Engineer: The target is the crossover junction endodeoxyribonuclease RusA, with this sequence: MSDYLEIALPYPPSVNHYWRHTKAGTHYISREGKAFRAKVLNICKQFDPFNGAVKIQIYVYYPDNRSRDPDNLQKALFDALTASGLIKDDNNKIIKDYRVVGMDEIRKGGMVVIKIKGLDDA

The starting design is a 67-residue minibinder: NSNYMSPSELLKKLREFFAIAEKFSIPDLESLLRELEYEAERADNPFLLDHQIDTTKGIIESKKAAQ

Folding the sequences together gives this model.
């Protein structure tokens, strides 16, 4: 509990806005996705990276009261954390567990707070 | 380290910013928005500025919808 690193991050774009796909069936990162990655990198470069498996808690401050698909956030968030170098990858060998907690407080623009801990921490 | 702002400190600053900004007129908010965007382009770590920009845009939208 005391070893969790706490990081405030921007609200991730939905998976449908993070990735674009061509008519040929390939995927590429959208303009919104690139912007999100850059913001996450700028914040996360301040911290020592986690070299092994992690646990992640995600506290979500939604931008409004609209109904939302609860699993839209994690793919973009984990992709950006990996791209920043804070975690090594976003597969099941690195992210051992995670939880998502929706906060009652609405914030214009939205925000997430992550709490992250290494599992093989010396 | 000294460059990092904790999530609780960030949230406090954003709540304080909202409380002040929500009292501004739409023209003043649009001027504030331009200033914030100018600063964010030049900042090494614009995270707080980016949230202030989002907040300002949201207030403008809310005020325009109420007209």
């Amino acid at each position: 509990m005391s070893d969790y690193l706490e990081i405030a991050l921007p609200y991730p774009p939905s998976v449908n806005h993070y990735w674009r796909h061509t008519k040929a069936g390939t995927h590429y990162i959208s303009r919104e996705g690139k912007a999100f990655r850059a913001k996450v990198l700028n914040i996360c470069k301040q911290f020592d990276p986690f070299n092994g498996a992690v646990k992640i808690q995600i506290y979500v401050y939604y931008p409004d009261n609209r109904s939302r698909d609860p699993d839209n956030l994690q793919k973009a968030l984990f992709d950006a954390l990996t791209a920043s170098g804070l975690i090594k990858d976003d597969n099941n060998k690195i992210i051992k567990d995670y939880r998502v907690v929706g906060m009652d407080e609405i914030r214009k623009g939205g925000m997430v707070v992550i709490k992250i801990k290494g599992l093989d921490d010396a | 380290n000294s460059n990092y702002m904790s999530p609780s400190e960030l949230l406090k600053k954003l709540r304080e910013f909202f409380a002040i900004a929500e009292k501004f007129s739409i023209p003043d908010l649009e001027s504030l928005l331009r200033e914030l965007e100018y600063e964010a382009e030049r900042a090494d770590n614009p995270f707080l500025l980016d949230h202030q920009i989002d907040t300002t845009k949201g207030i403008i939208e809310s005020k325009k919808a109420a007209q």

Which part of the target are we discussing?

Analyst: The site takes in the target's strand residues E6 to L9, Y61, M111 and V113, helix residues K39, N42, I43 and Q46, and loop residues P10, F47, E105 and R107 to G109. Every structure and effect here is predicted, and none is measured.

Engineer: The first trial is L33A, in the binder's second helix. What does the leucine touch?

Analyst: The starting design has no reliable pose, so none of its contacts can be assigned. Predicted binding is about the same with alanine, and the pose stays uncertain. The start remains the running best.

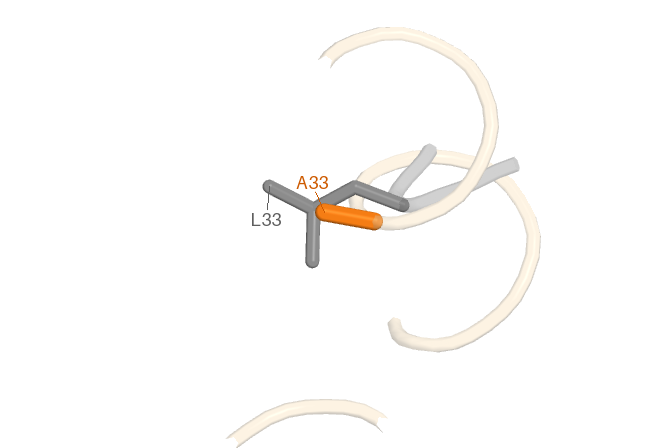
Binder replacement L33A has no target residue near enough to draw; close-ups show old side chains in gray, new ones in orange and target residues in blue. Throughout, dashed lines are the polar contacts of just the one model drawn; the text goes by what most predictions agree on, which may be fewer bonds.

Engineer: What about L11V, in the first helix?

Analyst: This leucine's partners are also unknown. Valine comes out behind in the prediction, still without a settled pose. It is shorter and less suited to a helix, either of which might matter.

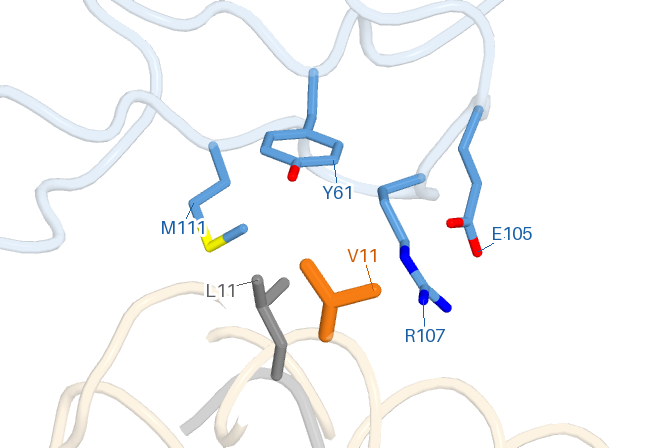
L11V is shown with target Y61, E105, R107 and M111.

Engineer: And L11D, at the same position?

Analyst: Aspartate is expected to reduce affinity, and no dependable pose emerges. With both replacements losing, I infer that the position prefers leucine's longer nonpolar side chain.

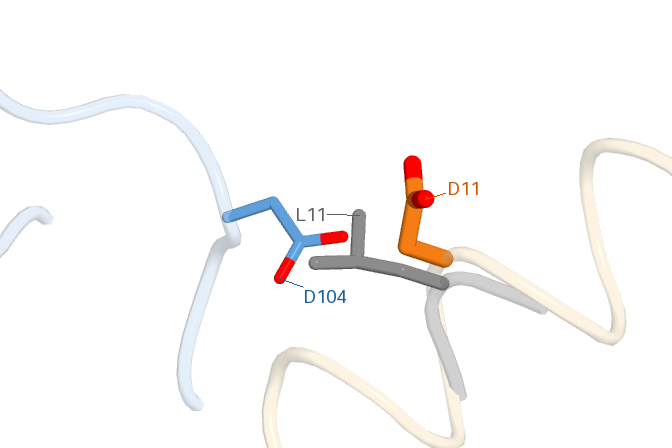
L11D is shown near target D104, with the old binder laid onto the new pose.

Engineer: Next come R15Y in the first helix and F47Y and H51Q in the third.

Analyst: None of the old residues has a known partner. Predicted binding is weaker, and with the pose still unresolved, I cannot single out a cause.

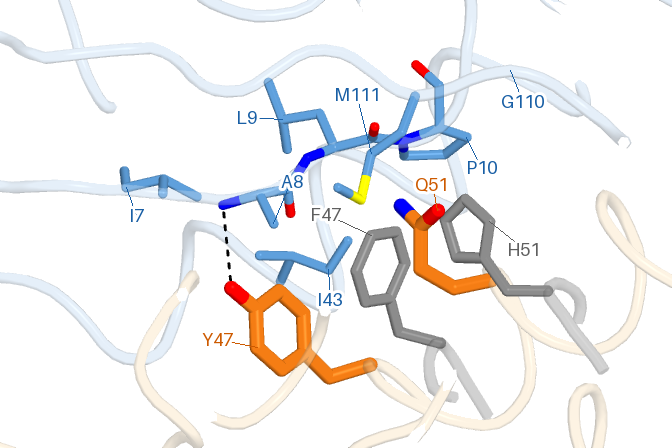
F47Y and H51Q are shown with target I7 to P10, I43, G110 and M111.

Engineer: How does P7K fare, early in the first helix?

Analyst: The proline's contacts are undefined, and lysine comes out behind in the prediction. The variant has no trustworthy pose either. Proline often suits a helix's first turn, so its shape may be missed.

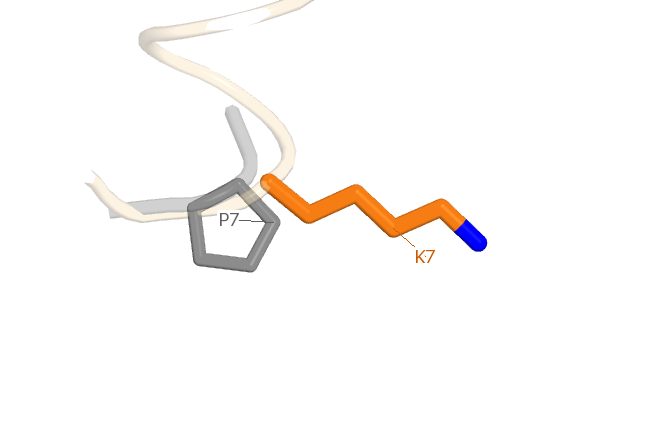
P7K is shown with the old binder laid onto the new pose and no target residue in range.

Engineer: What does F18E do, further along that helix?

Analyst: It exchanges an aromatic ring with no assigned contacts for a carboxylate, and it is expected to enhance affinity. Binder E18 forms a salt bridge with target R107. Pairing with that positively charged loop probably helps fix the binder's orientation. This becomes the running best.

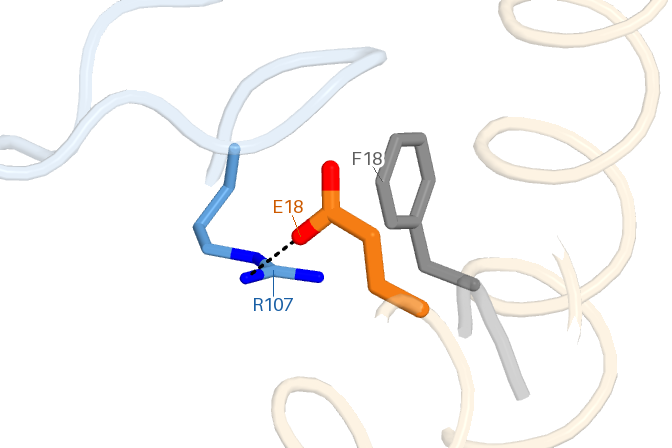
F18E is shown beside target R107.

Engineer: On that background, what about Y4F, in the binder's opening loop?

Analyst: The tyrosine rests against target F47. Predicted binding hardly changes, so Y4 stays. Phenylalanine contacts target I43, Q46 and F47, which suggests the hydroxyl is dispensable here.

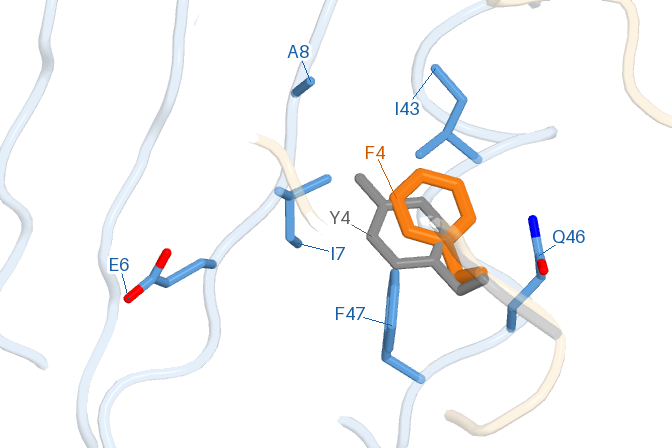
Y4F is shown with target E6 to A8, I43, Q46 and F47.

Engineer: Now take N1L at the binder's tip, with D54S and G58D in the third helix.

Analyst: Binder N1 grazes target Q46, D54 lies against target G109, and G58 brushes target K108. The trio comes out level in the prediction and is not kept. L1 has no lasting contact, while S54 and D58 both meet target K108, D58 through a salt bridge. An added charge pair evidently does not guarantee a net gain.

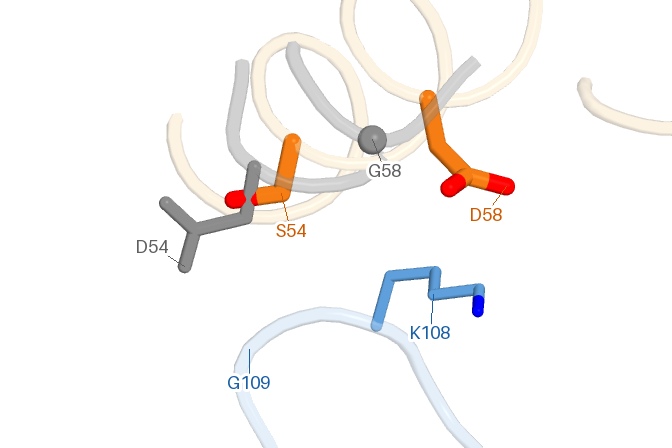
D54S and G58D are shown with target K108 and G109.

Engineer: What about F24M, in a binder loop, with D28N and L33A in the second helix?

Analyst: None of these positions keeps a contact with the target. Predicted binding is stronger, and all three replacements enter the running best. The new side chains also stay off the interface, although the backbone of binder D44 gains a hydrogen bond to target N42. The effect may be indirect, through the binder's fold. L33A alone was neutral on the starting design, but that does not tell us which replacement matters here.

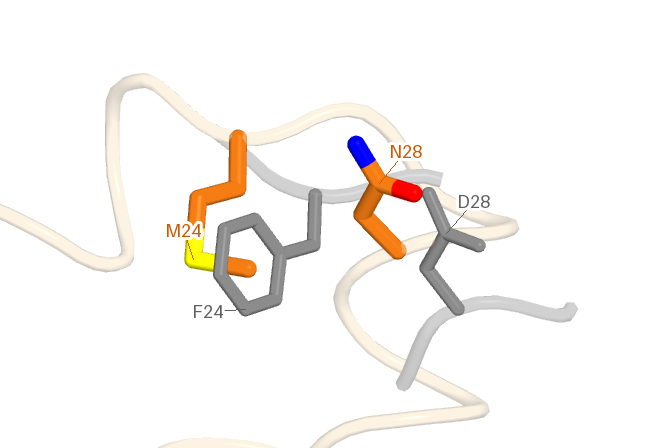
F24M and D28N are shown with no target residue close enough to draw.

Engineer: Back in the opening loop, how does Y4E do?

Analyst: Binder Y4 now hydrogen-bonds to the backbone of target E6 and lies against target Q46 and F47. Glutamate is expected to reduce affinity. It holds none of those contacts, and its negative charge may be unwelcome near target E6.

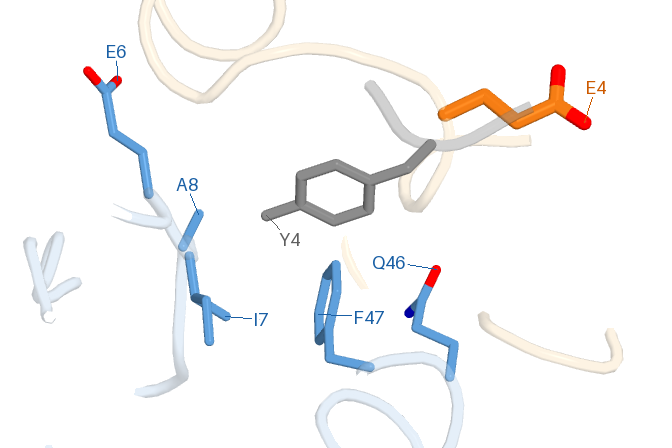
Y4E is shown with target E6 to A8, Q46 and F47.

Engineer: The next trial combines L10I in the first helix, D44L in a loop and E61R in the third helix.

Analyst: Binder L10 lightly touches target A8 and M111, D44 makes that backbone bond to target N42, and E61 skims target K108. The variant comes out far behind in the prediction and loses its defined pose. Arginine near a lysine could be repulsive, or the other replacements could disturb the fold, but the effects cannot be separated.

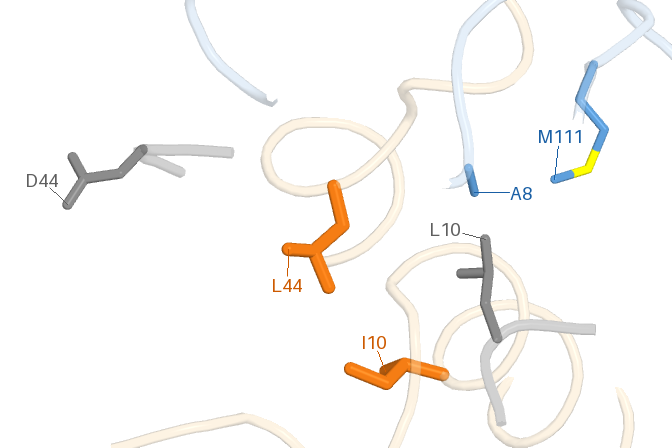
L10I and D44L are shown with target A8 and M111, the variant laid onto the earlier design's pose.

Engineer: What happens with P7N?

Analyst: In the running best, binder P7 nestles against target E6, I7, A8 and V113. Predicted binding is much weaker with asparagine, and no reliable pose remains. A polar amide probably cannot stand in for a compact nonpolar ring on these strands.

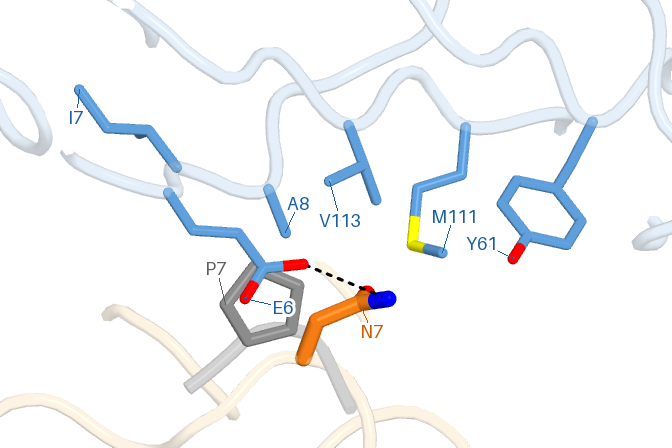
P7N is shown with target E6 to A8, Y61, M111 and V113.

Engineer: And L14F in the first helix, N45Q in a loop and F47Q in the third helix, together?

Analyst: Binder L14 just reaches target R107 and M111, and N45 brushes target N42, I43 and Q46. Binder F47 covers target A8, L9, P10, I43 and M111. The combination is expected to reduce affinity sharply, and the pose becomes uncertain. Taking a ring off that hydrophobic patch is a plausible cause, though it is not isolated.

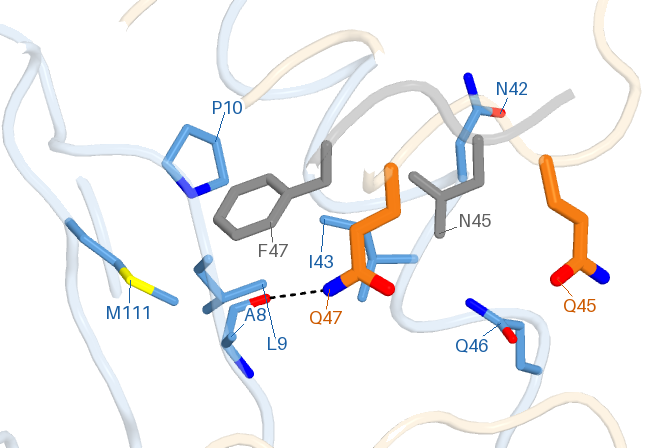
F47Q and N45Q are shown with target A8 to P10, N42, I43, Q46 and M111.

Engineer: How does P7S compare?

Analyst: It replaces the same proline on target E6 to A8 and V113, and comes out far behind in the prediction. Serine hydrogen-bonds to target E6 and still touches V113, but leaves I7 and A8. Binder F47 loses target L9 and P10, and D44 loses its bond to target N42. Binder L14 gains a backbone bond to target R107 and E22 a salt bridge to target K108, while R15 nears the like charge of R107. Since lysine, asparagine and serine all lose, proline's rigidity and nonpolar surface probably help seat the helix.

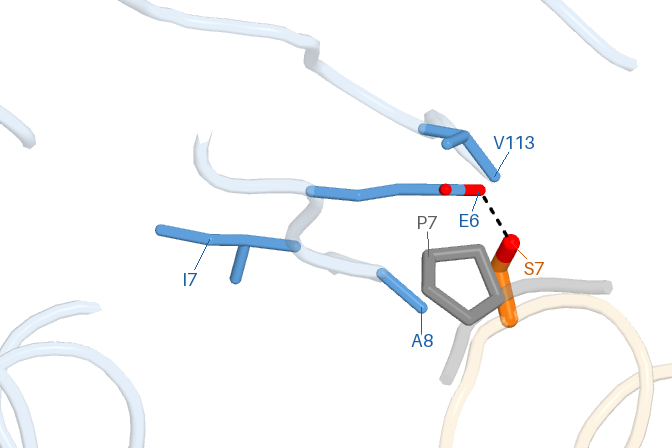
P7S is shown with target E6 to A8 and V113.

Engineer: What about N1L, R15M and F47Y together?

Analyst: Binder N1 grazes target F47, R15 forms a salt bridge with target E105, and binder F47 covers the hydrophobic patch. Predicted binding is weaker, and the pose shifts. L1 makes no stable contact, and M15 only brushes target R107. Y47 hydrogen-bonds to the backbone of target A8 and contacts A8 and I43, but gives up L9, P10 and M111. Polar contacts appear elsewhere, while binder D44 and D54 lose target N42 and K108 respectively. The lost salt bridge and reduced nonpolar coverage could both contribute.

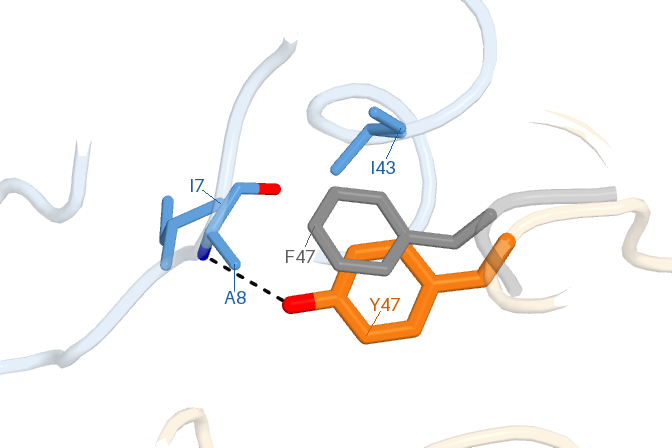
F47Y is shown with target I7, A8 and I43, the old binder laid onto the new pose.

Engineer: What does E61A do on its own?

Analyst: The glutamate makes only glancing contact with target K108. Affinity is expected to stay much the same, so the replacement is not kept. Alanine has no persistent partner, suggesting that the glancing contact is worth little.

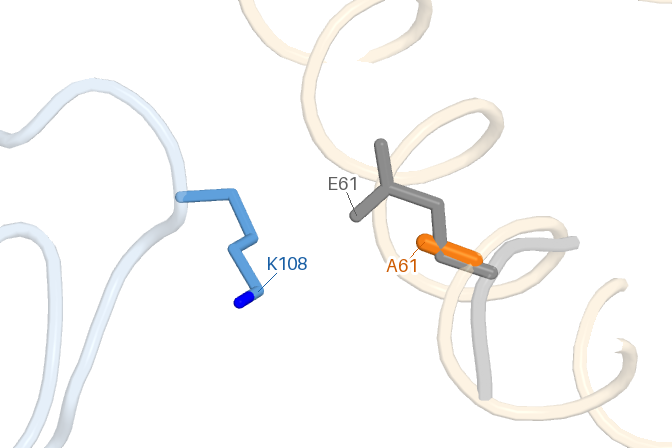
E61A is shown near target K108.

Engineer: And H51F, in the third helix?

Analyst: The histidine sits against target M111. Phenylalanine comes out far ahead in the prediction and joins the running best. It contacts target A8, L9, P10 and M111, and a larger, nonpolar ring probably suits that patch better than a polar imidazole. Binder E22 gains a salt bridge with target K108, and I59 settles against the same lysine. The gain comes despite binder R15 approaching target R107, and despite binder L11, D44 and F47 losing their contacts with target R107, N42 and A8 respectively.

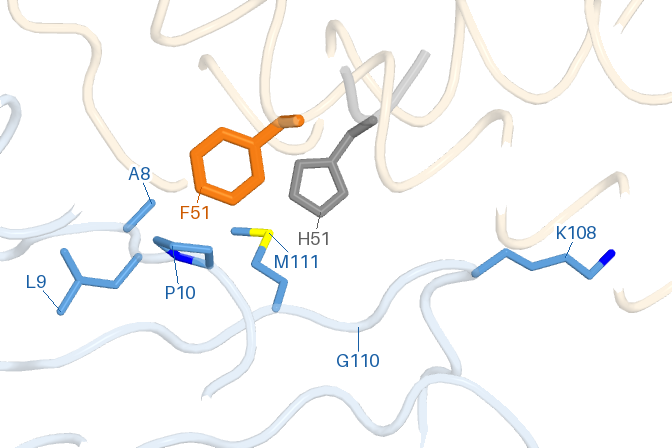
H51F is shown with target A8 to P10, K108, G110 and M111.

Engineer: What about E16A, in the first helix?

Analyst: The glutamate has no regular target partner. Predicted binding is essentially unchanged, and E16 stays. Alanine makes no lasting contact either, as fits a position outside the interface.

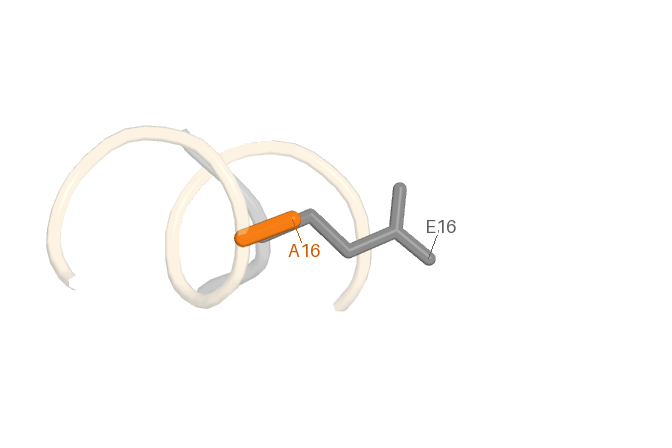
E16A is shown with no target residue in range.

Engineer: How does Y4K fare?

Analyst: The tyrosine still bonds to the backbone of target E6 and rests on target Q46 and F47. Lysine comes out about even in the prediction and is not kept. It only grazes target Q46, which binder N3 now contacts. The ring therefore seems optional, and glutamate's earlier loss may reflect its charge, although the background differs.

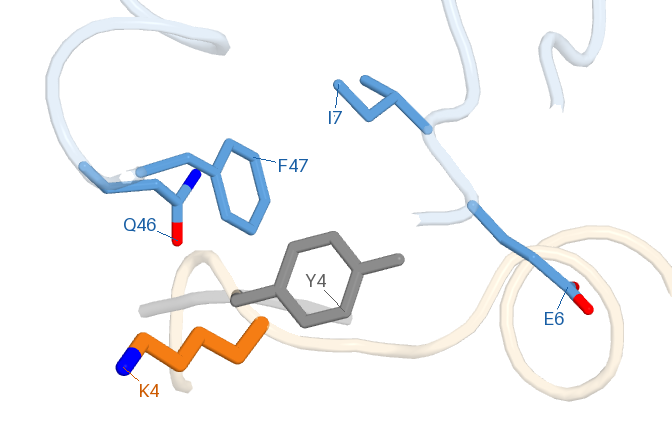
Y4K is shown with target E6, I7, Q46 and F47.

Engineer: Which design is best overall?

Analyst: The one carrying F18E, F24M, D28N, L33A and H51F. It has a confidently modelled interface, and its predicted binding is much stronger than the start's. Its sequence is: NSNYMSPSELLKKLREFEAIAEKMSIPNLESLARELEYEAERADNPFLLDFQIDTTKGIIESKKAAQ

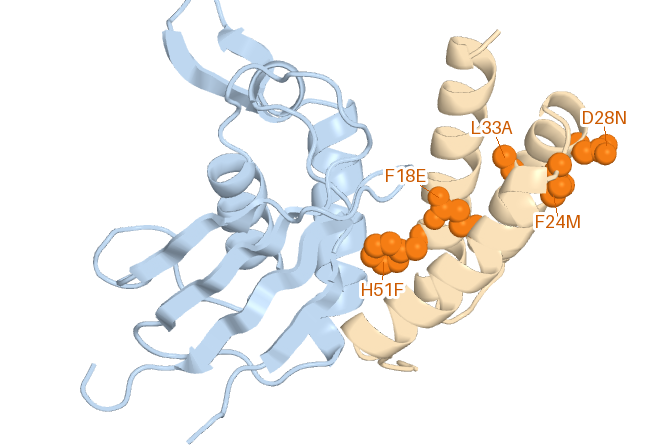
The final complex shows the target in pale blue and the binder in pale orange, with side chains that differ from the start as orange spheres.

Engineer: So what does this target want from a binder?

Analyst: The predictions favor a nonpolar center bordered by complementary charges. In the center, they favor proline at binder position 7 against target E6 to A8 and V113, leucine at 11 against target Y61 and M111, and phenylalanine at 51 over target A8 to P10 and M111. Binder F47, against target I43, also looks worth keeping, though it is never replaced alone.

At the border, they favor glutamate at binder position 18, paired with target R107. The model also pairs binder E22 with target K108 and R15 with target E105, while binder I59 and S62 rest against K108, but none of these is tested singly. Binder positions 16 and 61 tolerate alanine, and position 4 accepts phenylalanine or lysine. The predictions argue against polar replacements at 7, valine or aspartate at 11, and glutamate at 4, and they caution against trading nonpolar coverage for a new hydrogen bond.